# Reading a Binder Interface, One Mutation at a Time

The target is an acylphosphatase from Lachnospiraceae, and the sequence shown may be one domain of it. Enzymes of this family cleave acyl phosphates. The binder is a minibinder of 94 residues.

Target sequence: MTIRRYYKVYGEVQAVGFRHFSKVVADEYHLTGYVRNEYDGSVTIEVQGEEDIVRNFLEEVEKVSYHIEISRFSWENLAICSQETSFSIL

Starting binder sequence: MVEEYLKKIREAAKKGESVELKDDKKTERIRFKSKKGKSAKEQLIKNLKEIKESVDNPEKYPGVSPQLVEILKALREYAKEINDPEVLKAAGLQ

The predicted pose of the binder on its target:
């Protein structure tokens, strides 16, 4: 089942390759969406694709690098965007 | 709502697990164990400082929800229960 999820992520998540590795993981699993650094030091993600992968997305990204450490995140499910075909670093 | 959050926080912190705290549509997930081997106490201190900074400075951190304010209240009550000087300081209670 395809779902779309919003994540807002806090911790050691900027300047540690988080956006790059989010793109790598998203492309590997054919996910679409975007990742963006925020001025408050958090990272915003919308990610869409297969439900089990989307639900585990942050864990998969965090595994890729020792330097990424998520301390807290918020999430909510969103309506899917059927026209979206890529995962973008914004 | 503070009492419900506090119960969940207490259980998760004791087990060294993450806690999920929900309202209508949003879920906050707070980690009490670090993949880098930080203690549950160190993670609690980090979360308290980060959440308190956000709640205290809404002009710098737009999008702070009423839920996050309730979460901070619950974390402060937990800080009082464990009564650790470093945790109390991070909570803004000393």
């Amino acid at each position: 089942m395809t779902i779309r999820r919003y994540y807002k992520v806090y911790g050691e998540v900027q300047a540690v390759g988080f956006r790059h590795f989010s793109k790598v993981v998203a492309d590997e699993y054919h996910l679409t969406g975007y990742v963006r650094n925020e001025y408050d030091g958090s990272v915003t993600i919308e990610v869409q694709g297969e439900e089990d992968i989307v639900r585990n997305f942050l864990e998969e990204v965090e595994k890729v690098s020792y330097h990424i450490e998520i301390s807290r995140f918020s999430w909510e499910n969103l309506a899917i965007c059927s026209q979206e075909t890529s995962f973008s670093i914004l | 709502m503070v009492e419900e959050y506090l119960k969940k926080i207490r259980e998760a912190a004791k087990k060294g697990e993450s806690v999920e705290l929900k309202d209508d549509k949003k879920t906050e997930r707070i980690r009490f164990k670090s993949k880098k081997g930080k203690s549950a106490k160190e993670q609690l201190i980090k979360n308290l400082k980060e959440i308190k900074e956000s709640v205290d400075n809404p002009e710098k951190y737009p999008g702070v929800s009423p839920q996050l304010v309730e979460i901070l209240k619950a974390l402060r009550e937990y800080a009082k229960e464990i009564n650790d000087p470093e945790v109390l300081k991070a909570a803004g209670l000393q």

The site centers on a target strand running from Glu69 to Glu76. Beside it lie a second strand segment (Tyr10, Gly11, Glu12), a loop (Tyr66, His67, Ile68), and the more peripheral Glu59, Glu62 and Asp40. The site carries many acidic groups, with Arg72 as a notable positive exception.

In the starting design, the binder's second strand paired with this target strand. Binder Thr27, Arg29 and Arg31 made backbone-to-backbone hydrogen bonds with target Trp75, Phe73 and Ser71. A lysine-rich loop followed, facing the acidic groups, and then the binder's second helix, which lay over Ser71 and Arg72.

Structures and outcomes alike are computed by a prediction model, with no laboratory measurement behind them, so whether any of these designs really binds is unknown. Each round below changed the running best, meaning the best design found up to that point. Before reading each outcome, try to guess it.

## Round 1: E50M

The mutation replaced Glu50, on the binder's second helix, with methionine. Glu50 sat at the edge of the contact, grazing target Tyr10, Gly11, Ser71 and Arg72.

Bottom line on E50M: poorer predicted binding. The starting design remained the running best. The model did not settle on a reliable placement for the mutant, so its new contacts cannot be read. A likely reason is charge: glutamate is negative and suits a neighborhood containing Arg72, whereas methionine is neutral.

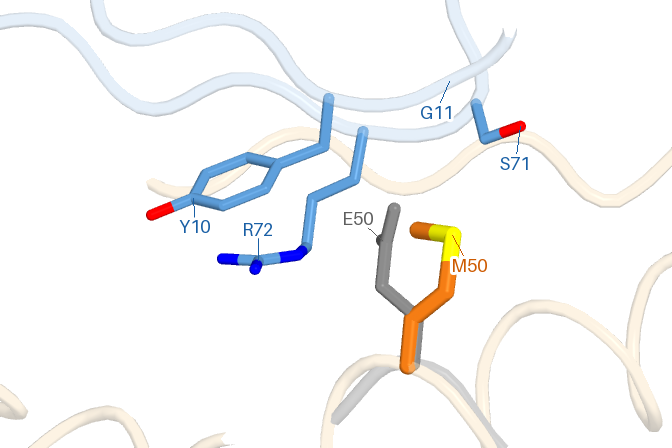
Close-up of E50M with the old side chain in gray, the new one in orange, and target residues Tyr10, Gly11, Ser71 and Arg72 in blue. In every panel, a dashed line is a polar contact in that particular model; the discussion ignores those that don't recur across predictions.

## Round 2: I30E

Ile30 lay in the middle of the binder's second strand, its side chain resting against target Arg72. The mutation exchanged this greasy residue for a negatively charged glutamate.

Computationally, the binder carrying I30E bound far less favorably than the running best, which was kept. Again no trustworthy pose emerged. On paper, a negative charge near an arginine sounds attractive, so the result suggests that this position needed a hydrophobic side chain more than it needed a charge.

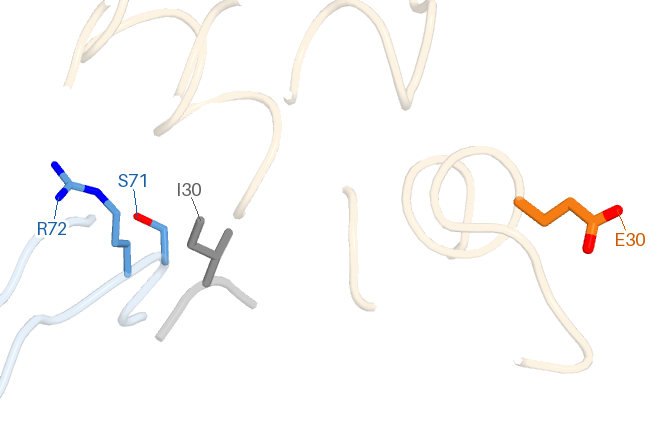
Close-up of I30E, with the variant laid onto the earlier design's pose, beside target Ser71 and Arg72.

## Round 3: L68R

Leu68, on the binder's third helix, made only slight contact with target Arg72. The mutation put a long, positively charged arginine there.

The L68R mutant should bind the target less avidly than the running best, according to the prediction, and it was set aside. The mutant's position on the target was too uncertain to list contacts. Placing a second positive charge near Arg72 probably introduced repulsion where a neutral side chain had been tolerated.

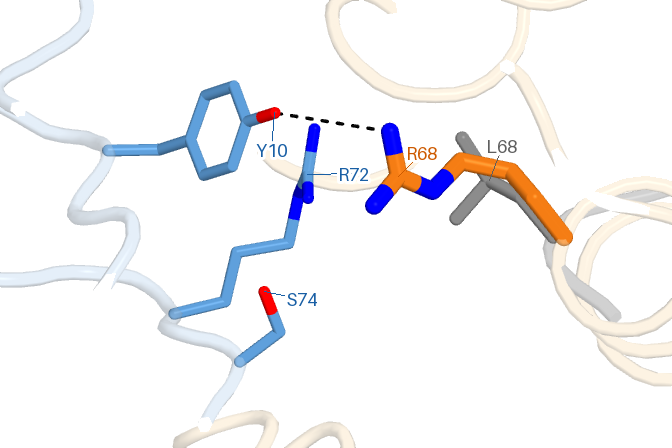
Close-up of L68R, with target residues Tyr10, Arg72 and Ser74.

## Round 4: I51D

Ile51 sat on the binder's second helix and, like Ile30, leaned on target Arg72. The mutation made it aspartate, which is shorter and negatively charged.

Following I51D, the target was predicted to be bound much worse than by the running best, so the starting design still stood. The model gave no dependable pose. The likely cost was the loss of a hydrophobic surface, which the opposite charge of Arg72 did not appear to repay.

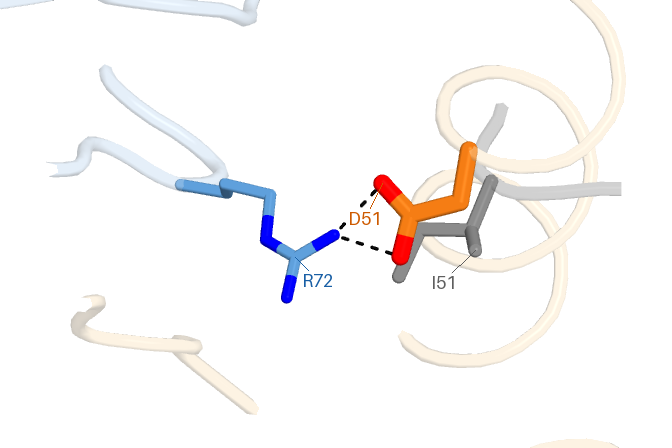
Close-up of I51D, facing target Arg72.

## Round 5: D24G/K38Y/A40S

Three mutations came together. Asp24, in a loop, became glycine, and Ala40, on the second helix, became serine; neither original residue had a steady contact with the target. Lys38, in the loop before that helix, became tyrosine, giving up a salt bridge with target Glu12.

From what the model says, D24G/K38Y/A40S likely enhances binding, and by a large margin. All three mutations were carried forward in a new running best. Tyr38 only skimmed target Glu12 and Glu69, while Gly24 and Ser40 still had no steady contact. These contacts do not explain the size of the gain, and the trio was never separated, so no single mutation can claim it.

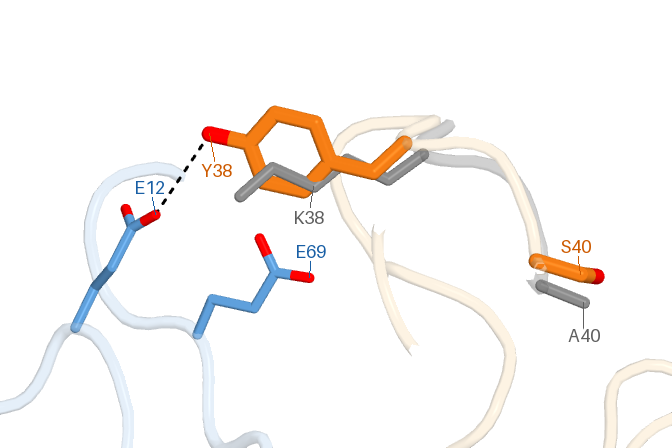
Close-up of K38Y and A40S, with target residues Glu12 and Glu69.

## Round 6: S54Q

Ser54, further along the second helix, was a small residue just within reach of target Arg72. The mutation gave it the longer, still uncharged side chain of glutamine.

So, the S54Q variant versus the running best: the variant was predicted to bind tighter. It became the new running best, adding S54Q to the three earlier mutations. Gln54 now rested against target Tyr10 and hydrogen-bonded to Arg72, and binder Glu50 gained a hydrogen bond to Ser71. The extra length probably helped, letting a polar group reach partners that serine could not.

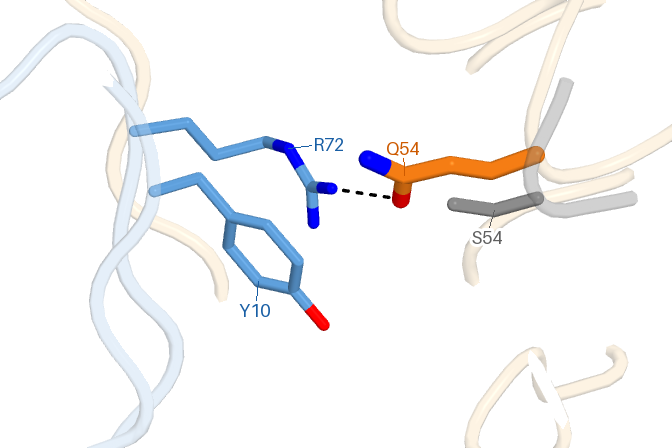
Close-up of S54Q, with target residues Tyr10 and Arg72.

## Round 7: I51F

This round returned to Ile51 on the second helix, still in contact with target Arg72. Phenylalanine kept the position hydrophobic but made it larger and aromatic.

Bottom line on I51F: predicted binding was poorer, and the running best did not change. Phe51 still touched Arg72, yet the neighboring binder residue Glu50 lost its salt bridge with that same arginine. The added bulk may have disturbed this pairing. Together with I51D, the result suggests that both hydrophobic character and size matter here.

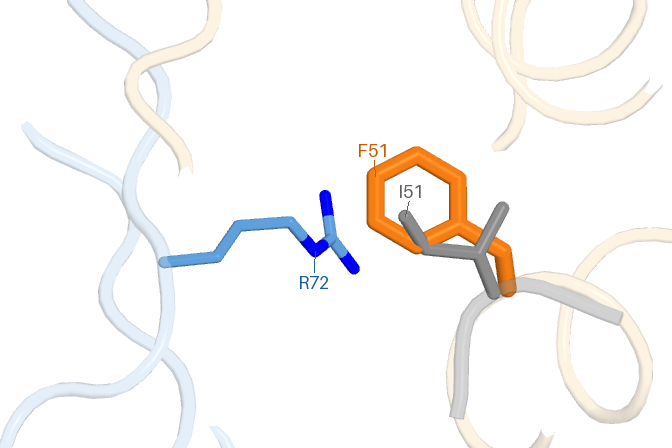
Close-up of I51F, facing target Arg72.

## Round 8: K35G

Lys35 was among the busiest residues in the binder's loop. Its side chain hydrogen-bonded to the backbone of target Glu62, Ser65 and Ile68 and lay along Glu62, Tyr66 and Glu69, while its own backbone hydrogen-bonded to Glu69. The mutation to glycine removed the side chain entirely.

Computationally, the binder carrying K35G bound unfavorably compared with the running best, and it was not adopted. Gly35 kept no steady contact with the target. Binder Lys25 picked up a salt bridge with Glu76, but this evidently did not compensate. The simplest inference is that the long, positive lysine was doing work that glycine cannot.

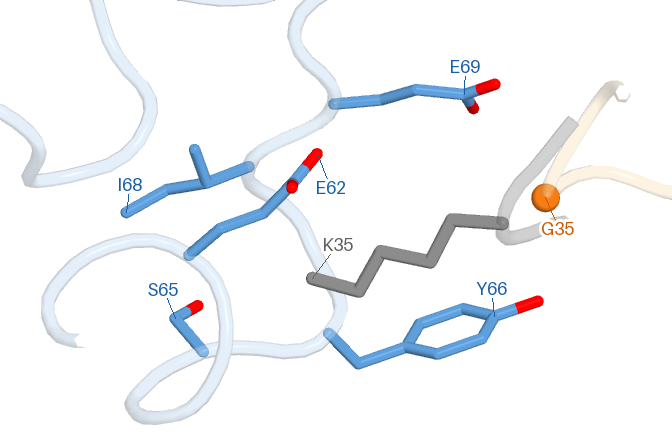
Close-up of K35G, with target residues Glu62, Ser65, Tyr66, Ile68 and Glu69.

## Round 9: E20M/R31A/S34V

Three binder residues changed at once. Glu20, on the first strand, grazed target Trp75 and became methionine. Arg31, on the second strand, became alanine; its side chain had formed a salt bridge with Glu62 and a hydrogen bond to the backbone of Ile70, alongside its backbone pairing with Ser71. Ser34, in the loop, had hydrogen-bonded to Glu69 and became valine.

The E20M/R31A/S34V mutant should bind the target less avidly than the running best, by the model's reckoning, so none of the three was kept. Ala31 retained the backbone pairing but lost the side-chain bonds, and Val34 merely rested against Glu69. Binder Lys35 and Glu50 also lost hydrogen bonds, to Glu69 and Ser71. Losing the positive charge opposite Glu62 may have contributed, but the shares cannot be divided.

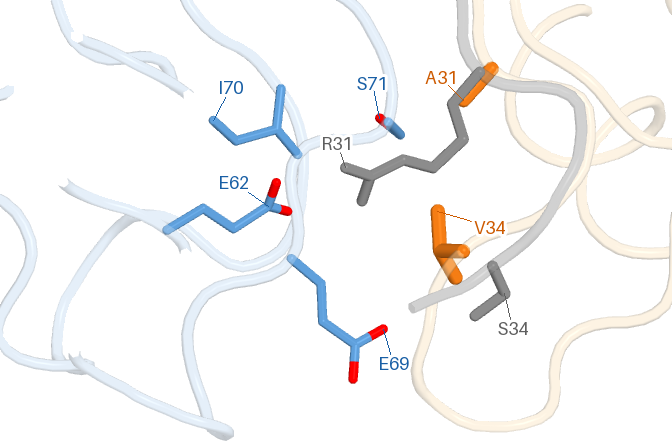
Close-up of R31A and S34V, with target residues Glu62, Glu69, Ile70 and Ser71.

## Round 10: K36W

Lys36, in the same loop, formed a salt bridge with target Glu12 and lay against Tyr66 and Glu69. The mutation replaced it with tryptophan, which is large, aromatic and uncharged.

Following K36W, the target was expected to be bound worse than by the running best, which stayed in place. Trp36 kept its contact with Tyr66 and hydrogen-bonded to Glu69, but the salt bridge with Glu12 was gone. Losing a positive charge in this acidic corner is the probable cause.

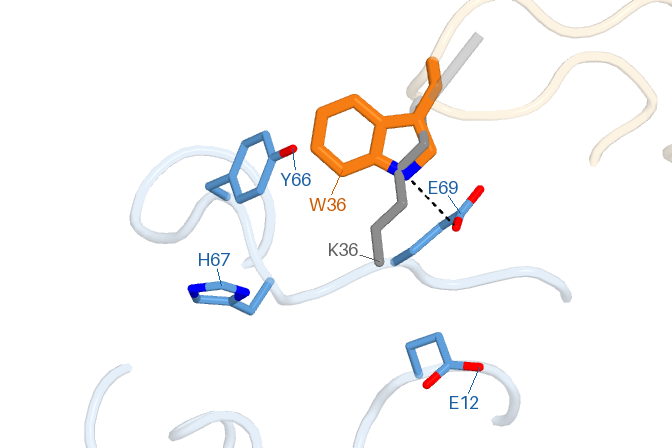
Close-up of K36W, with target residues Glu12, Tyr66, His67 and Glu69.

## Round 11: T27L

Thr27, on the binder's second strand, paired backbone to backbone with target Trp75 and also rested against it. Leucine offered a larger, fully hydrophobic side chain at the same spot.

From what the model says, T27L likely diminishes binding, and strongly. The running best was retained. Yet Leu27 kept both the backbone pairing and the contact with Trp75. Elsewhere, binder Glu20 gained a hydrogen bond to Trp75, and Arg31 shifted its contact from Ser71 to Ile70. Nothing in these contacts accounts for so large a drop.

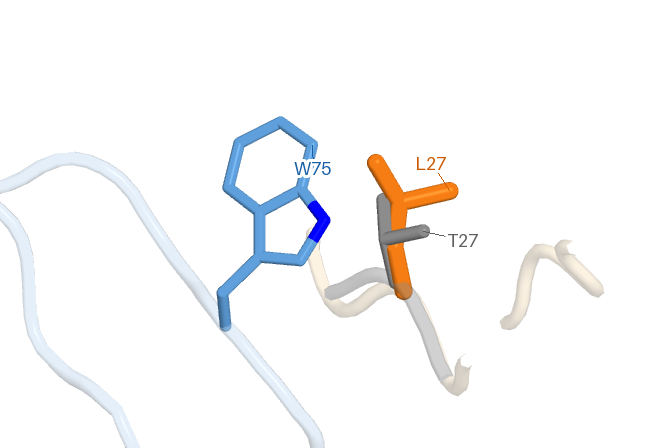
Close-up of T27L, against target Trp75.

## Round 12: Q43M

Gln43, near the start of the second helix, touched target Glu69 and Ser71 only lightly. The mutation exchanged its polar end for the greasier, flexible side chain of methionine.

So, the Q43M variant versus the running best: the variant binds tighter, as predicted. Q43M joined the earlier gains in a new running best. Met43 lay firmly against Glu69 and Ser71, and binder Tyr38 now hydrogen-bonded to Glu12. Some contacts of Arg31 and Lys35 were lost in exchange. Methionine's less polar surface probably suited close contact here better than glutamine's.

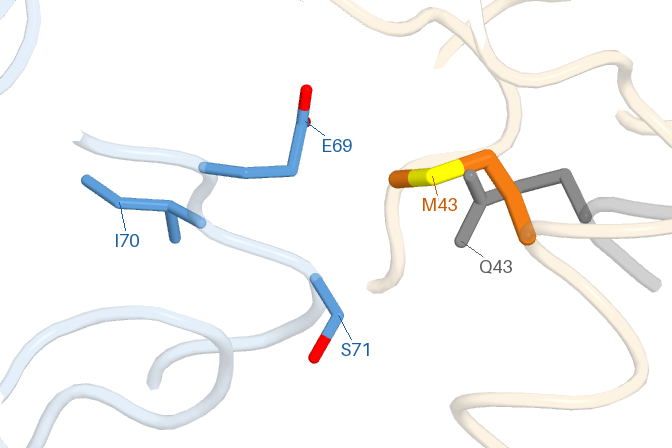
Close-up of Q43M, with target residues Glu69, Ile70 and Ser71.

## Round 13: N47W

Asn47, one helical turn after Met43, hydrogen-bonded to the backbone of target Ser71 and lay against that residue. Tryptophan was a far bulkier replacement.

Bottom line on N47W: much poorer predicted binding, leaving the running best as it was. Trp47 still touched Ser71 but no longer made the hydrogen bond, while binder Lys36 gained contacts with His67. Sheer size is the likeliest problem, since a small target residue faces this position.

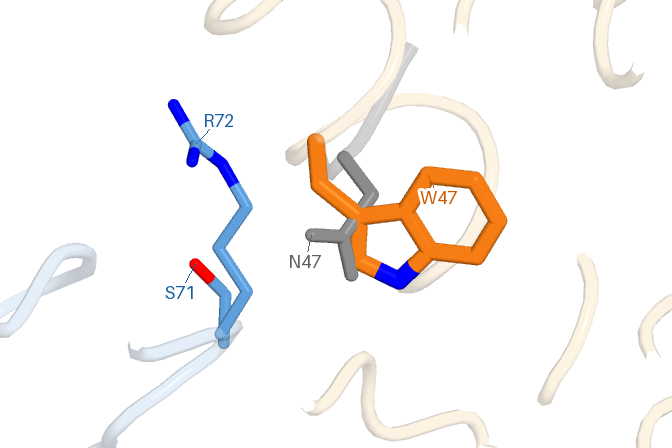
Close-up of N47W, with target residues Ser71 and Arg72.

## Round 14: I30V

Ile30, on the second strand against target Arg72, was tested again. Valine is also hydrophobic and branched, only slightly smaller.

Computationally, the binder carrying I30V bound comparably to the running best, and isoleucine was kept. Val30 held the contact with Arg72, and binder Arg31 regained one with Ser71. Beside the failure predicted for I30E, this supports the view that hydrophobic character matters at position 30, with some freedom in size.

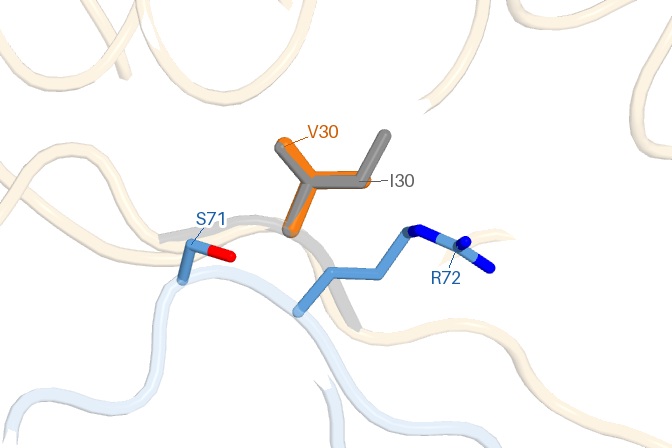
Close-up of I30V, with target residues Ser71 and Arg72.

## Round 15: K25H/E28P/K33R

Three more mutations arrived together. Lys25, in a loop, lay against target Glu76 and became histidine. Glu28, on the second strand, formed a salt bridge with Arg72, rested on Ser74, and became proline. Lys33, in the next loop, grazed Glu69 and became arginine.

The K25H/E28P/K33R mutant should bind the target far less avidly than the running best, the model indicated, and it was dropped. His25 lost steady contact, Pro28 only brushed Phe73 and Ser74, and Arg33 lightly touched Glu59 and Glu69. The missing salt bridge to Arg72 may be part of the story, but the three effects were not isolated.

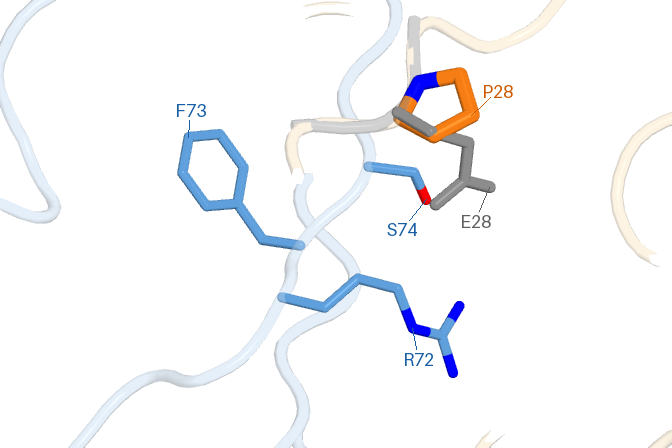
Close-up of E28P, with target residues Arg72, Phe73 and Ser74.

## Round 16: N47G/Q54R/Y61F

Three positions changed. Asn47 on the second helix, with its hydrogen bond to the backbone of target Ser71, became glycine. Gln54, touching Tyr10 and hydrogen-bonded to Arg72, became arginine. Tyr61, in a loop against Asp40, became phenylalanine.

Following N47G/Q54R/Y61F, the target was predicted to be bound about as well as by the running best, so the trio was not adopted. Gly47 lost its contact, while Arg54 gained a salt bridge with Asp40 but sat near the like-charged Arg72. Phe61 still lay against Asp40. Gains and losses may have offset one another.

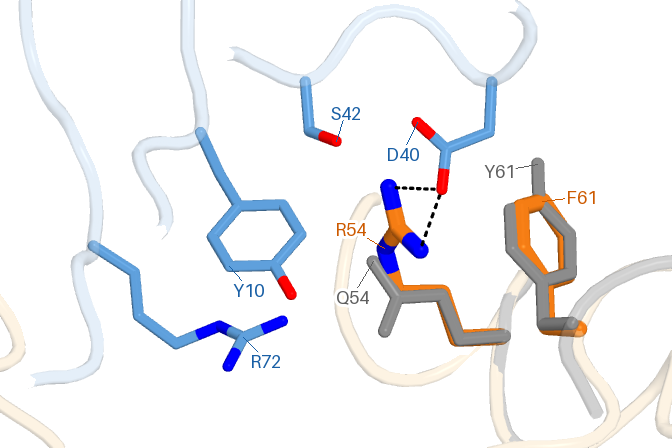
Close-up of Q54R and Y61F, with target residues Tyr10, Asp40, Ser42 and Arg72.

## The final design

The overall best was the design reached in Round 12, carrying D24G, K38Y, A40S, S54Q and Q43M. Its predicted binding was far better than the starting design's, and its modelled interface was confident.

Final binder sequence: MVEEYLKKIREAAKKGESVELKDGKKTERIRFKSKKGYSSKEMLIKNLKEIKEQVDNPEKYPGVSPQLVEILKALREYAKEINDPEVLKAAGLQ

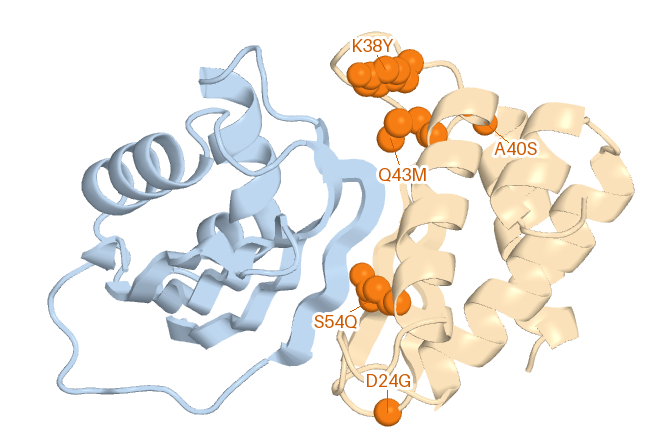
The whole final complex, with the target in pale blue, the binder in pale orange, and the side chains that differ from the start as orange spheres.

## What this target wants from a binder

The predictions favor a binder strand paired with the target's 71 to 75 stretch, with hydrophobic side chains at binder positions 30 and 51 against Arg72. Position 30 accepted isoleucine or valine but not glutamate; position 51 favored isoleucine over both aspartate and phenylalanine. Threonine is the safer choice at position 27, though the reason is unclear.

Around the acidic groups, the predictions favor keeping lysine at positions 35 and 36. Not every lysine there is essential, since Lys38 was replaced within a strongly improved trio. Near Arg72, they favor glutamate at 50 and a reaching polar side chain such as glutamine at 54, and they warn against arginine at 68. Glu28 and Arg31 look worth keeping, but they were tested only in company.

Over Ser71, methionine suits position 43, while position 47 should avoid tryptophan's bulk. Asparagine's hydrogen bond there may be dispensable, as glycine was tolerated alongside two other changes. The broad lesson is to match charge at the rim, keep the contacts over Arg72 hydrophobic and well sized, and not assume that a preserved contact means preserved binding.